Engineer: What surface of the target does the binder cover?

Analyst: A helical stretch, the loop after it and a neighbouring strand, where hydrophobic side chains mix with charged ones. The target is a type II toxin-antitoxin system RelE/ParE family toxin from Serratia, possibly just one domain of it, and the binder is a nanobody. The structures and binding effects here are all computed predictions, not measurements.

Engineer: The target sequence is: MGFIANDNPLAARKMKLLIMEAVIPAARHPRLFRRGRVDGTHEIPLHPNYLLVYQVLETHIRVLRVLHACRQYP

The starting nanobody, numbered sequentially along its chain, is: QVQLQESGGGSVQPGGSLTLSCAASGYPFSDLTMGWFRQAPGKENEGVAAIFALSGVPTYADSVKGRFTISRDNAKDTVYLRMNSLKPEDTAIYYCASFVVDYERGIGYDYWGQGTQVTVSS

Each variant is compared with the template, meaning the best design so far. Take F99W in CDR3, where the binder's Phe99 rests against target Pro25, His29 and Leu32. Is it expected to raise or lower affinity?

Analyst: It is expected to lower it. Trp99 keeps Pro25 and His29 but loses Leu32. The larger ring may not settle in the same way in these surroundings, so the template keeps phenylalanine.

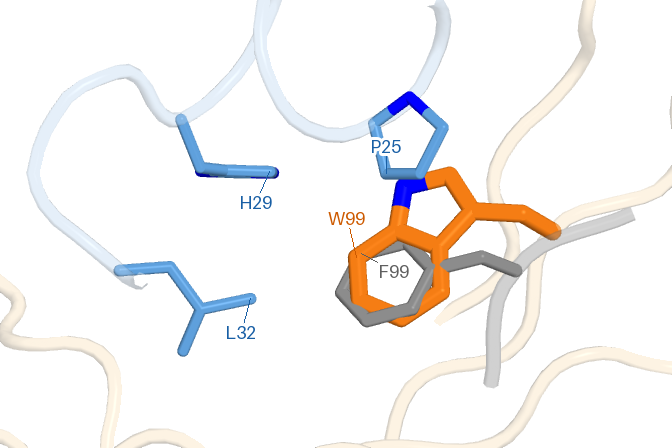
F99W beside target Pro25, His29 and Leu32, with the old side chain gray, the new one orange and the target's residues blue. Here and below, any dashes link polar atoms that lie close in one sampled model; a bond that most other predictions lack is treated as absent in the text.

Engineer: Gly108, also in CDR3, only grazes the target's Ile24 and Arg28. Is the G108S variant predicted to bind more strongly?

Analyst: No, the prediction is weaker binding. Serine grazes the same residues and adds nothing, so the contacts don't explain the drop. Glycine allows backbone angles that other residues resist, and the loop may rely on that.

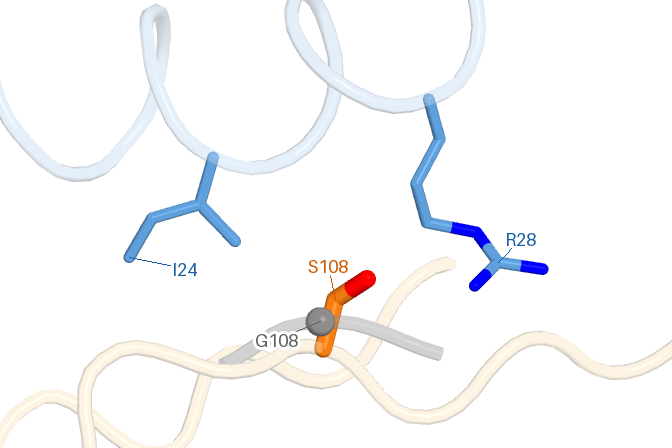
G108S with target Ile24 and Arg28.

Engineer: G108N replaces that same glycine, at the fringe of target Ile24 and Arg28, with asparagine. Where does it land relative to the template?

Analyst: Below it in predicted binding. The model cannot place Asn108 reliably. Both polar replacements fall short, which suggests that this spot needs glycine's flexibility or small size.

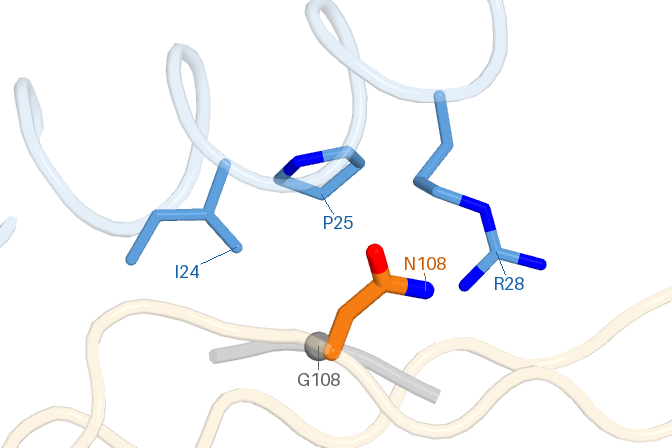
G108N with target Ile24, Pro25 and Arg28.

Engineer: The binder's Tyr103 in CDR3 lies against Leu17, Met20 and Glu21 on the target helix. Should Y103H enhance or reduce affinity?

Analyst: It is expected to reduce it. The position of His103 is uncertain in the model. A smaller, more polar ring is probably a poorer cover for the hydrophobic leucine and methionine.

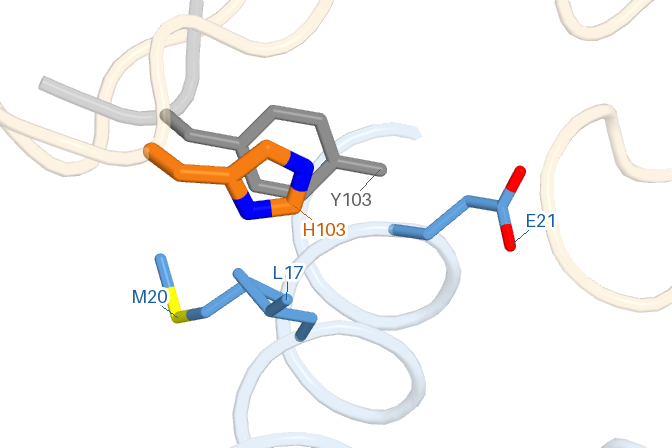
Y103H with target Leu17, Met20 and Glu21.

Engineer: In CDR2, Ala50 makes only glancing contact with target Phe33. Does the model predict stronger binding for A50T?

Analyst: Yes, it appears to bind more strongly. Thr50 reaches the target's Leu32, and elsewhere the binder's Asp110 now packs against target Arg28. The branched side chain probably fills space that alanine leaves empty beside the hydrophobic loop residues. A50T joins the template.

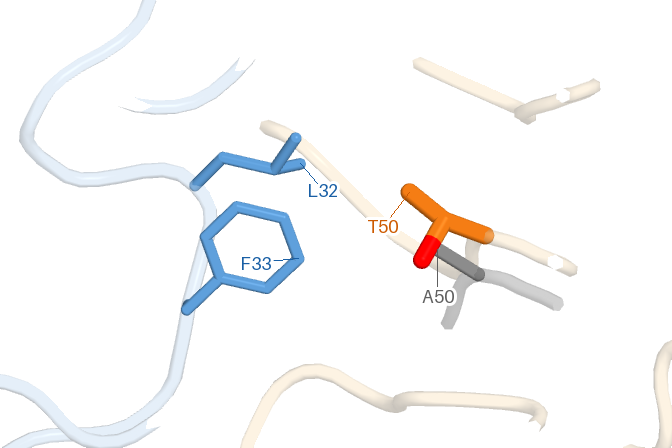
A50T with target Leu32 and Phe33.

Engineer: With Thr50 in place, the binder's Phe99 touches target Pro25 and His29. Where does F99W fall against this template?

Analyst: Below it, by the prediction. Trp99 touches both of those and Leu32 as well, but two hydrogen bonds disappear: one from the binder's Gly108 backbone to target Arg28, and one from its Asp110 to target His29. The bulkier ring may unsettle the neighbouring part of CDR3. Phe99 stays.

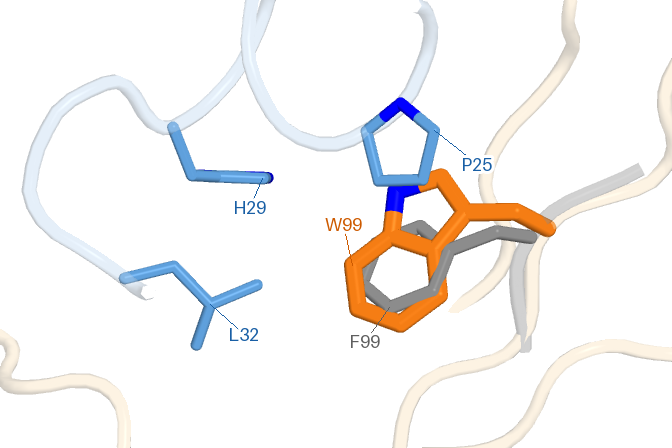
F99W in the Thr50 background, with target Pro25, His29 and Leu32.

Engineer: Asp110 in CDR3 packs against target Arg28, forms a salt bridge with it and hydrogen-bonds to His29. Is D110E expected to help or hurt affinity?

Analyst: It is expected to help. Glu110 lies against both Arg28 and His29 and keeps the hydrogen bond, though the salt bridge is gone. The binder's Thr33 also gains a hydrogen bond to target Glu21, while its Tyr103 loses contact with that residue. The extra methylene may allow a closer fit while keeping a negative charge near the arginine. D110E is carried forward alongside A50T.

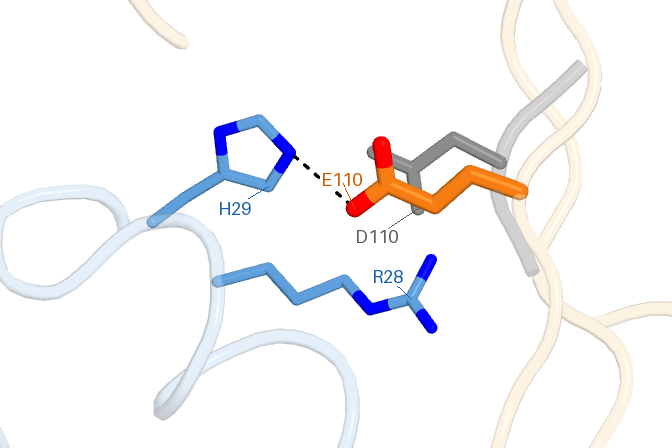
D110E with target Arg28 and His29.

Engineer: The backbone of Ala53 in CDR2 hydrogen-bonds to target Glu21. Is A53D predicted to tighten binding?

Analyst: No, predicted binding is far weaker. Asp53 keeps the backbone bond but puts a negative charge next to Glu21, and the binder's Ser55 loses its own backbone bond to that glutamate. Repulsion probably disturbs the way this loop cradles the target's carboxylate.

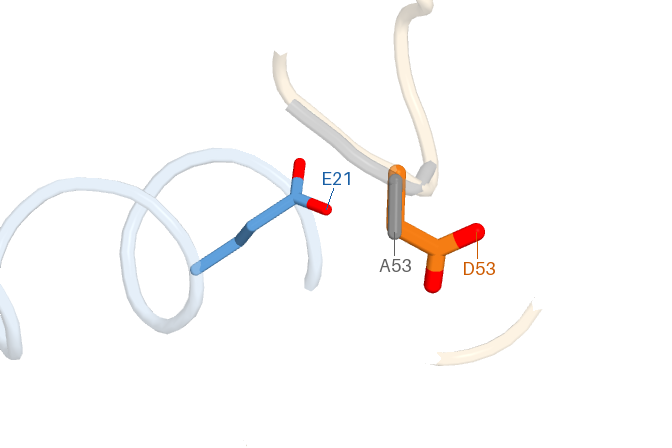
A53D with target Glu21.

Engineer: The template's Tyr103 now covers target Leu17 and Met20. How does Y103G compare?

Analyst: It is predicted to land far below the template. Gly103 has no lasting contact with the target. Removing the ring presumably uncovers that hydrophobic patch, and may loosen CDR3 too. Together with the histidine result, this argues for a large, mostly nonpolar side chain here.

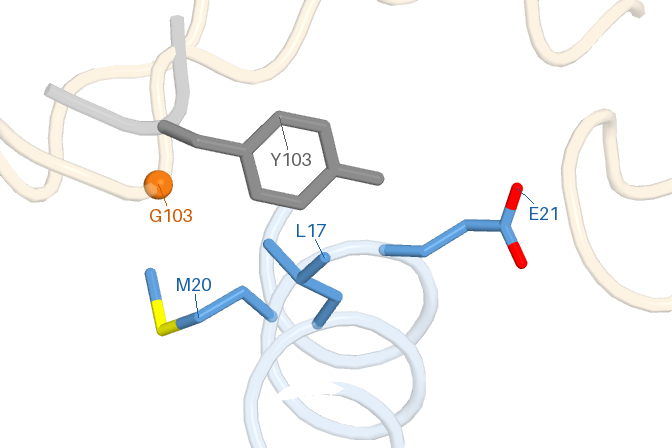
Y103G with target Leu17, Met20 and Glu21.

Engineer: The binder's Glu110 lies along target Arg28 and His29, with a hydrogen bond to the histidine. Which way is E110R expected to move affinity?

Analyst: Sharply downward, in the prediction. Arg110 retains the packing and the hydrogen bond, but brings a positive charge close to Arg28. Since those contacts survive, charge is the likely culprit, which fits both acidic residues doing better here.

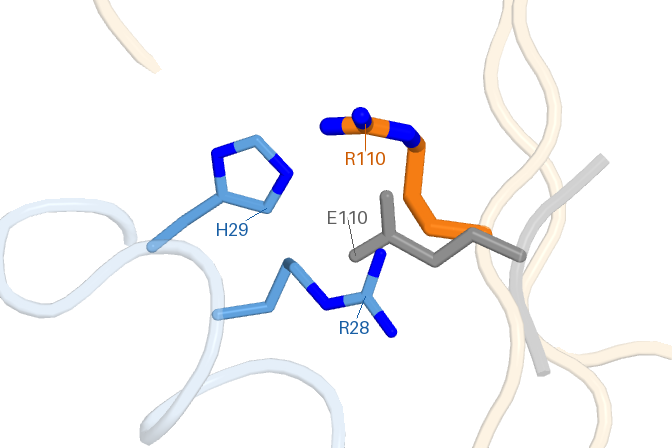
E110R with target Arg28 and His29.

Engineer: Pro58 in CDR2 just brushes target Pro45. Is the P58F variant predicted to hold the target more tightly?

Analyst: No, it appears to bind more weakly. Phe58 still only brushes Pro45, and the changes occur elsewhere. The binder's Asp62 gains a salt bridge with target Arg34, and its Tyr103 regains Glu21. However, binder Phe37, Thr50 and Phe52 lose their packing on target His29, Leu32 and Ala22, respectively. The bulky ring may shift how the binder sits, costing more than it gains.

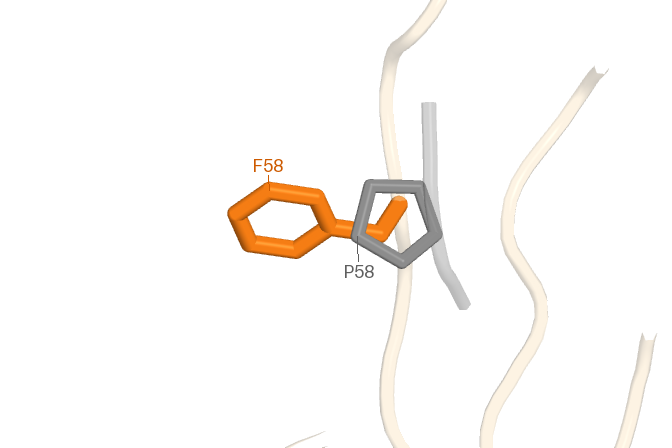
P58F, with no target residue near enough to be drawn.

Engineer: The template carries Thr50 and Glu110, and its Phe99 contacts target Pro25 and His29. Where does F99W land here?

Analyst: Above the template in predicted binding. Trp99 now sits on Ile24 and Pro25, leaving His29 for the hydrophobic face of the helix. The only difference from the previous tryptophan variant is glutamate in place of aspartate at binder position 110, so the two positions appear coupled. Perhaps the longer acid holds His29 in a way that accommodates the larger ring. F99W enters the template.

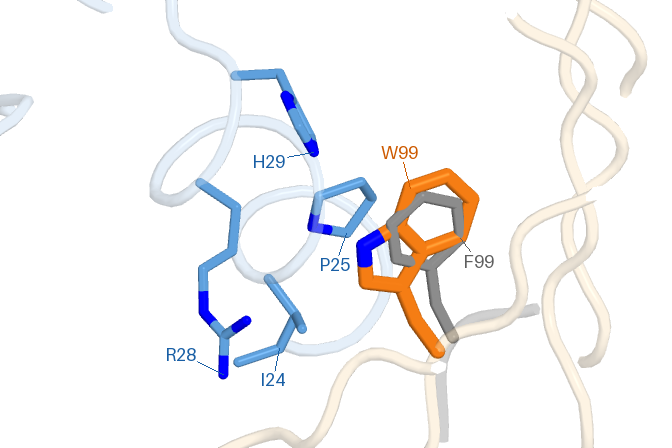
F99W in the Thr50 and Glu110 background, with target Ile24, Pro25, Arg28 and His29.

Engineer: In this template, the binder's Pro58 has no persistent contact with the target. Is P58V expected to enhance or reduce affinity?

Analyst: Neither is expected. Val58 also stays clear of the target, and although the binder's Thr50 loses target Leu32, the outcome is about the same. A compact replacement seems tolerable where phenylalanine is not, though the templates differ. Proline stays.

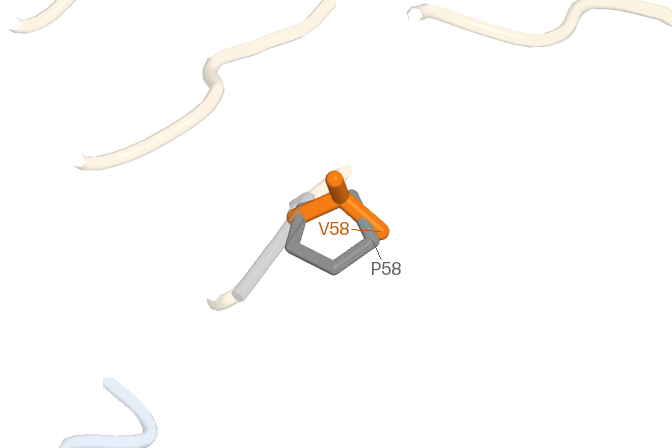
P58V, with no target residue within drawing range.

Engineer: Gly106 in CDR3 makes only faint contact with target Met20. Is G106F predicted to bind more strongly?

Analyst: No, predicted binding is comparable. Phe106 does spread over the target's Met20, Val23 and Ile24, so the contacts alone don't account for the flat result. The new packing may be offset by the loss of glycine's backbone freedom. The mutation is not kept.

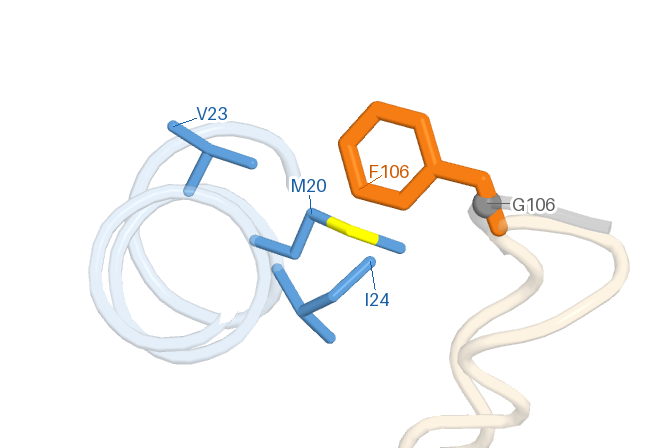
G106F with target Met20, Val23 and Ile24.

Engineer: Leu54 in CDR2 rests on target Leu17 and Leu18, and its backbone hydrogen-bonds to Glu21. Where does L54Y stand against the template?

Analyst: On par, as predicted binding goes. Tyr54 preserves all of that. The binder's Ser55 adds a hydrogen bond to Glu21 and its Val101 packs against the same target residue, without a clear benefit. Either side chain seems able to cover the leucines, and the backbone bond needs neither in particular. Leu54 remains.

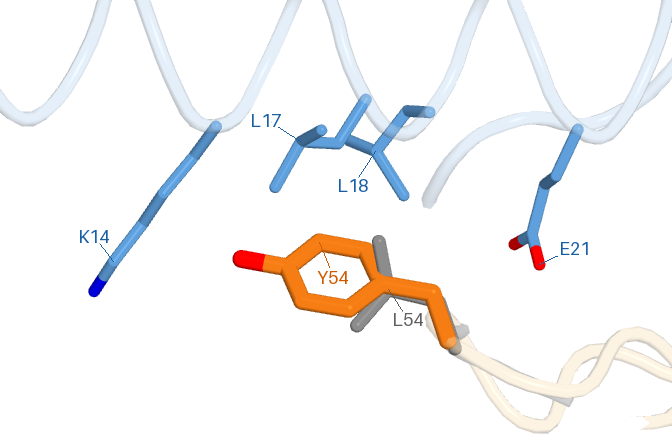
L54Y with target Lys14, Leu17, Leu18 and Glu21.

Engineer: Phe52 in CDR2 nestles among the target's Glu21, Ala22, Phe33 and Ile44. Is F52I expected to strengthen or weaken binding?

Analyst: It is expected to weaken it greatly. Ile52 retains only Ala22, and the binder's Ala53 and Ser55 lose their backbone bonds to Glu21. Ser55 bonds to the backbone of target Leu46 instead, and binder Val101 picks up Met20 and Glu21, but these evidently don't compensate. The flat ring probably both bridges helix, loop and strand and holds CDR2 in position, which a shorter, branched hydrophobe cannot do.

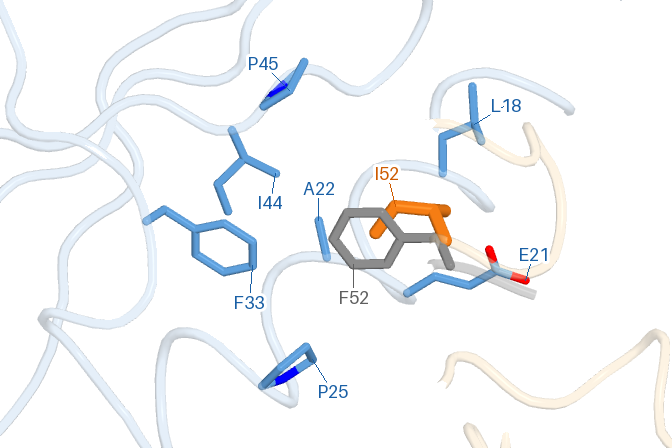
F52I with target Leu18, Glu21, Ala22, Pro25, Phe33, Ile44 and Pro45.

Engineer: Which design comes out best overall?

Analyst: The one with A50T, D110E and F99W. It is predicted to bind far better than the starting design, and its interface is modelled with confidence. Its sequence is: QVQLQESGGGSVQPGGSLTLSCAASGYPFSDLTMGWFRQAPGKENEGVATIFALSGVPTYADSVKGRFTISRDNAKDTVYLRMNSLKPEDTAIYYCASWVVDYERGIGYEYWGQGTQVTVSS

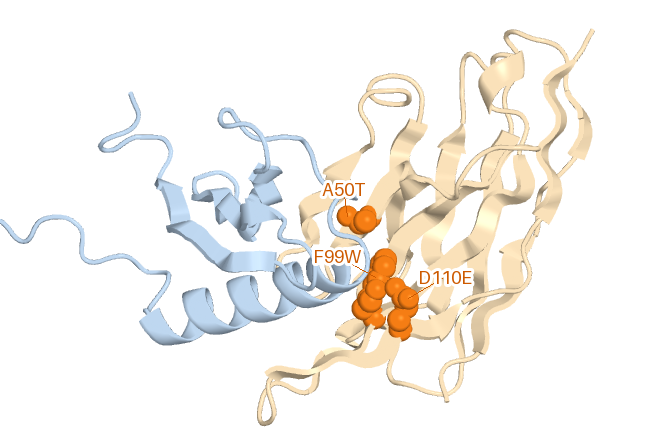
The final complex, with the target pale blue, the binder pale orange and the side chains that differ from the start as orange spheres.

Engineer: So what does this target want from a binder?

Analyst: In CDR2, the predictions favor an aromatic ring at position 52, lodged between target Ala22, Phe33 and Ile44, and threonine at 50 beside target Leu32 and Phe33. The binder's backbone at 53 to 55 should stay free to hydrogen-bond with target Glu21, with leucine or tyrosine at 54 covering Leu17 and Leu18.

In CDR3, they favor tyrosine at 103 over target Leu17 and Met20, glycine at 108, and glutamate at 110 against target Arg28 and His29. Tryptophan at 99, lying on target Ile24 and Pro25, is favored only once that glutamate is present.

They disfavor like charges, whether an acid near the target's Glu21 or a base near its Arg28, as well as smaller side chains at binder positions 52 and 103 and a bulky ring at 58. Extra contacts alone, as with phenylalanine at 106, need not improve predicted binding.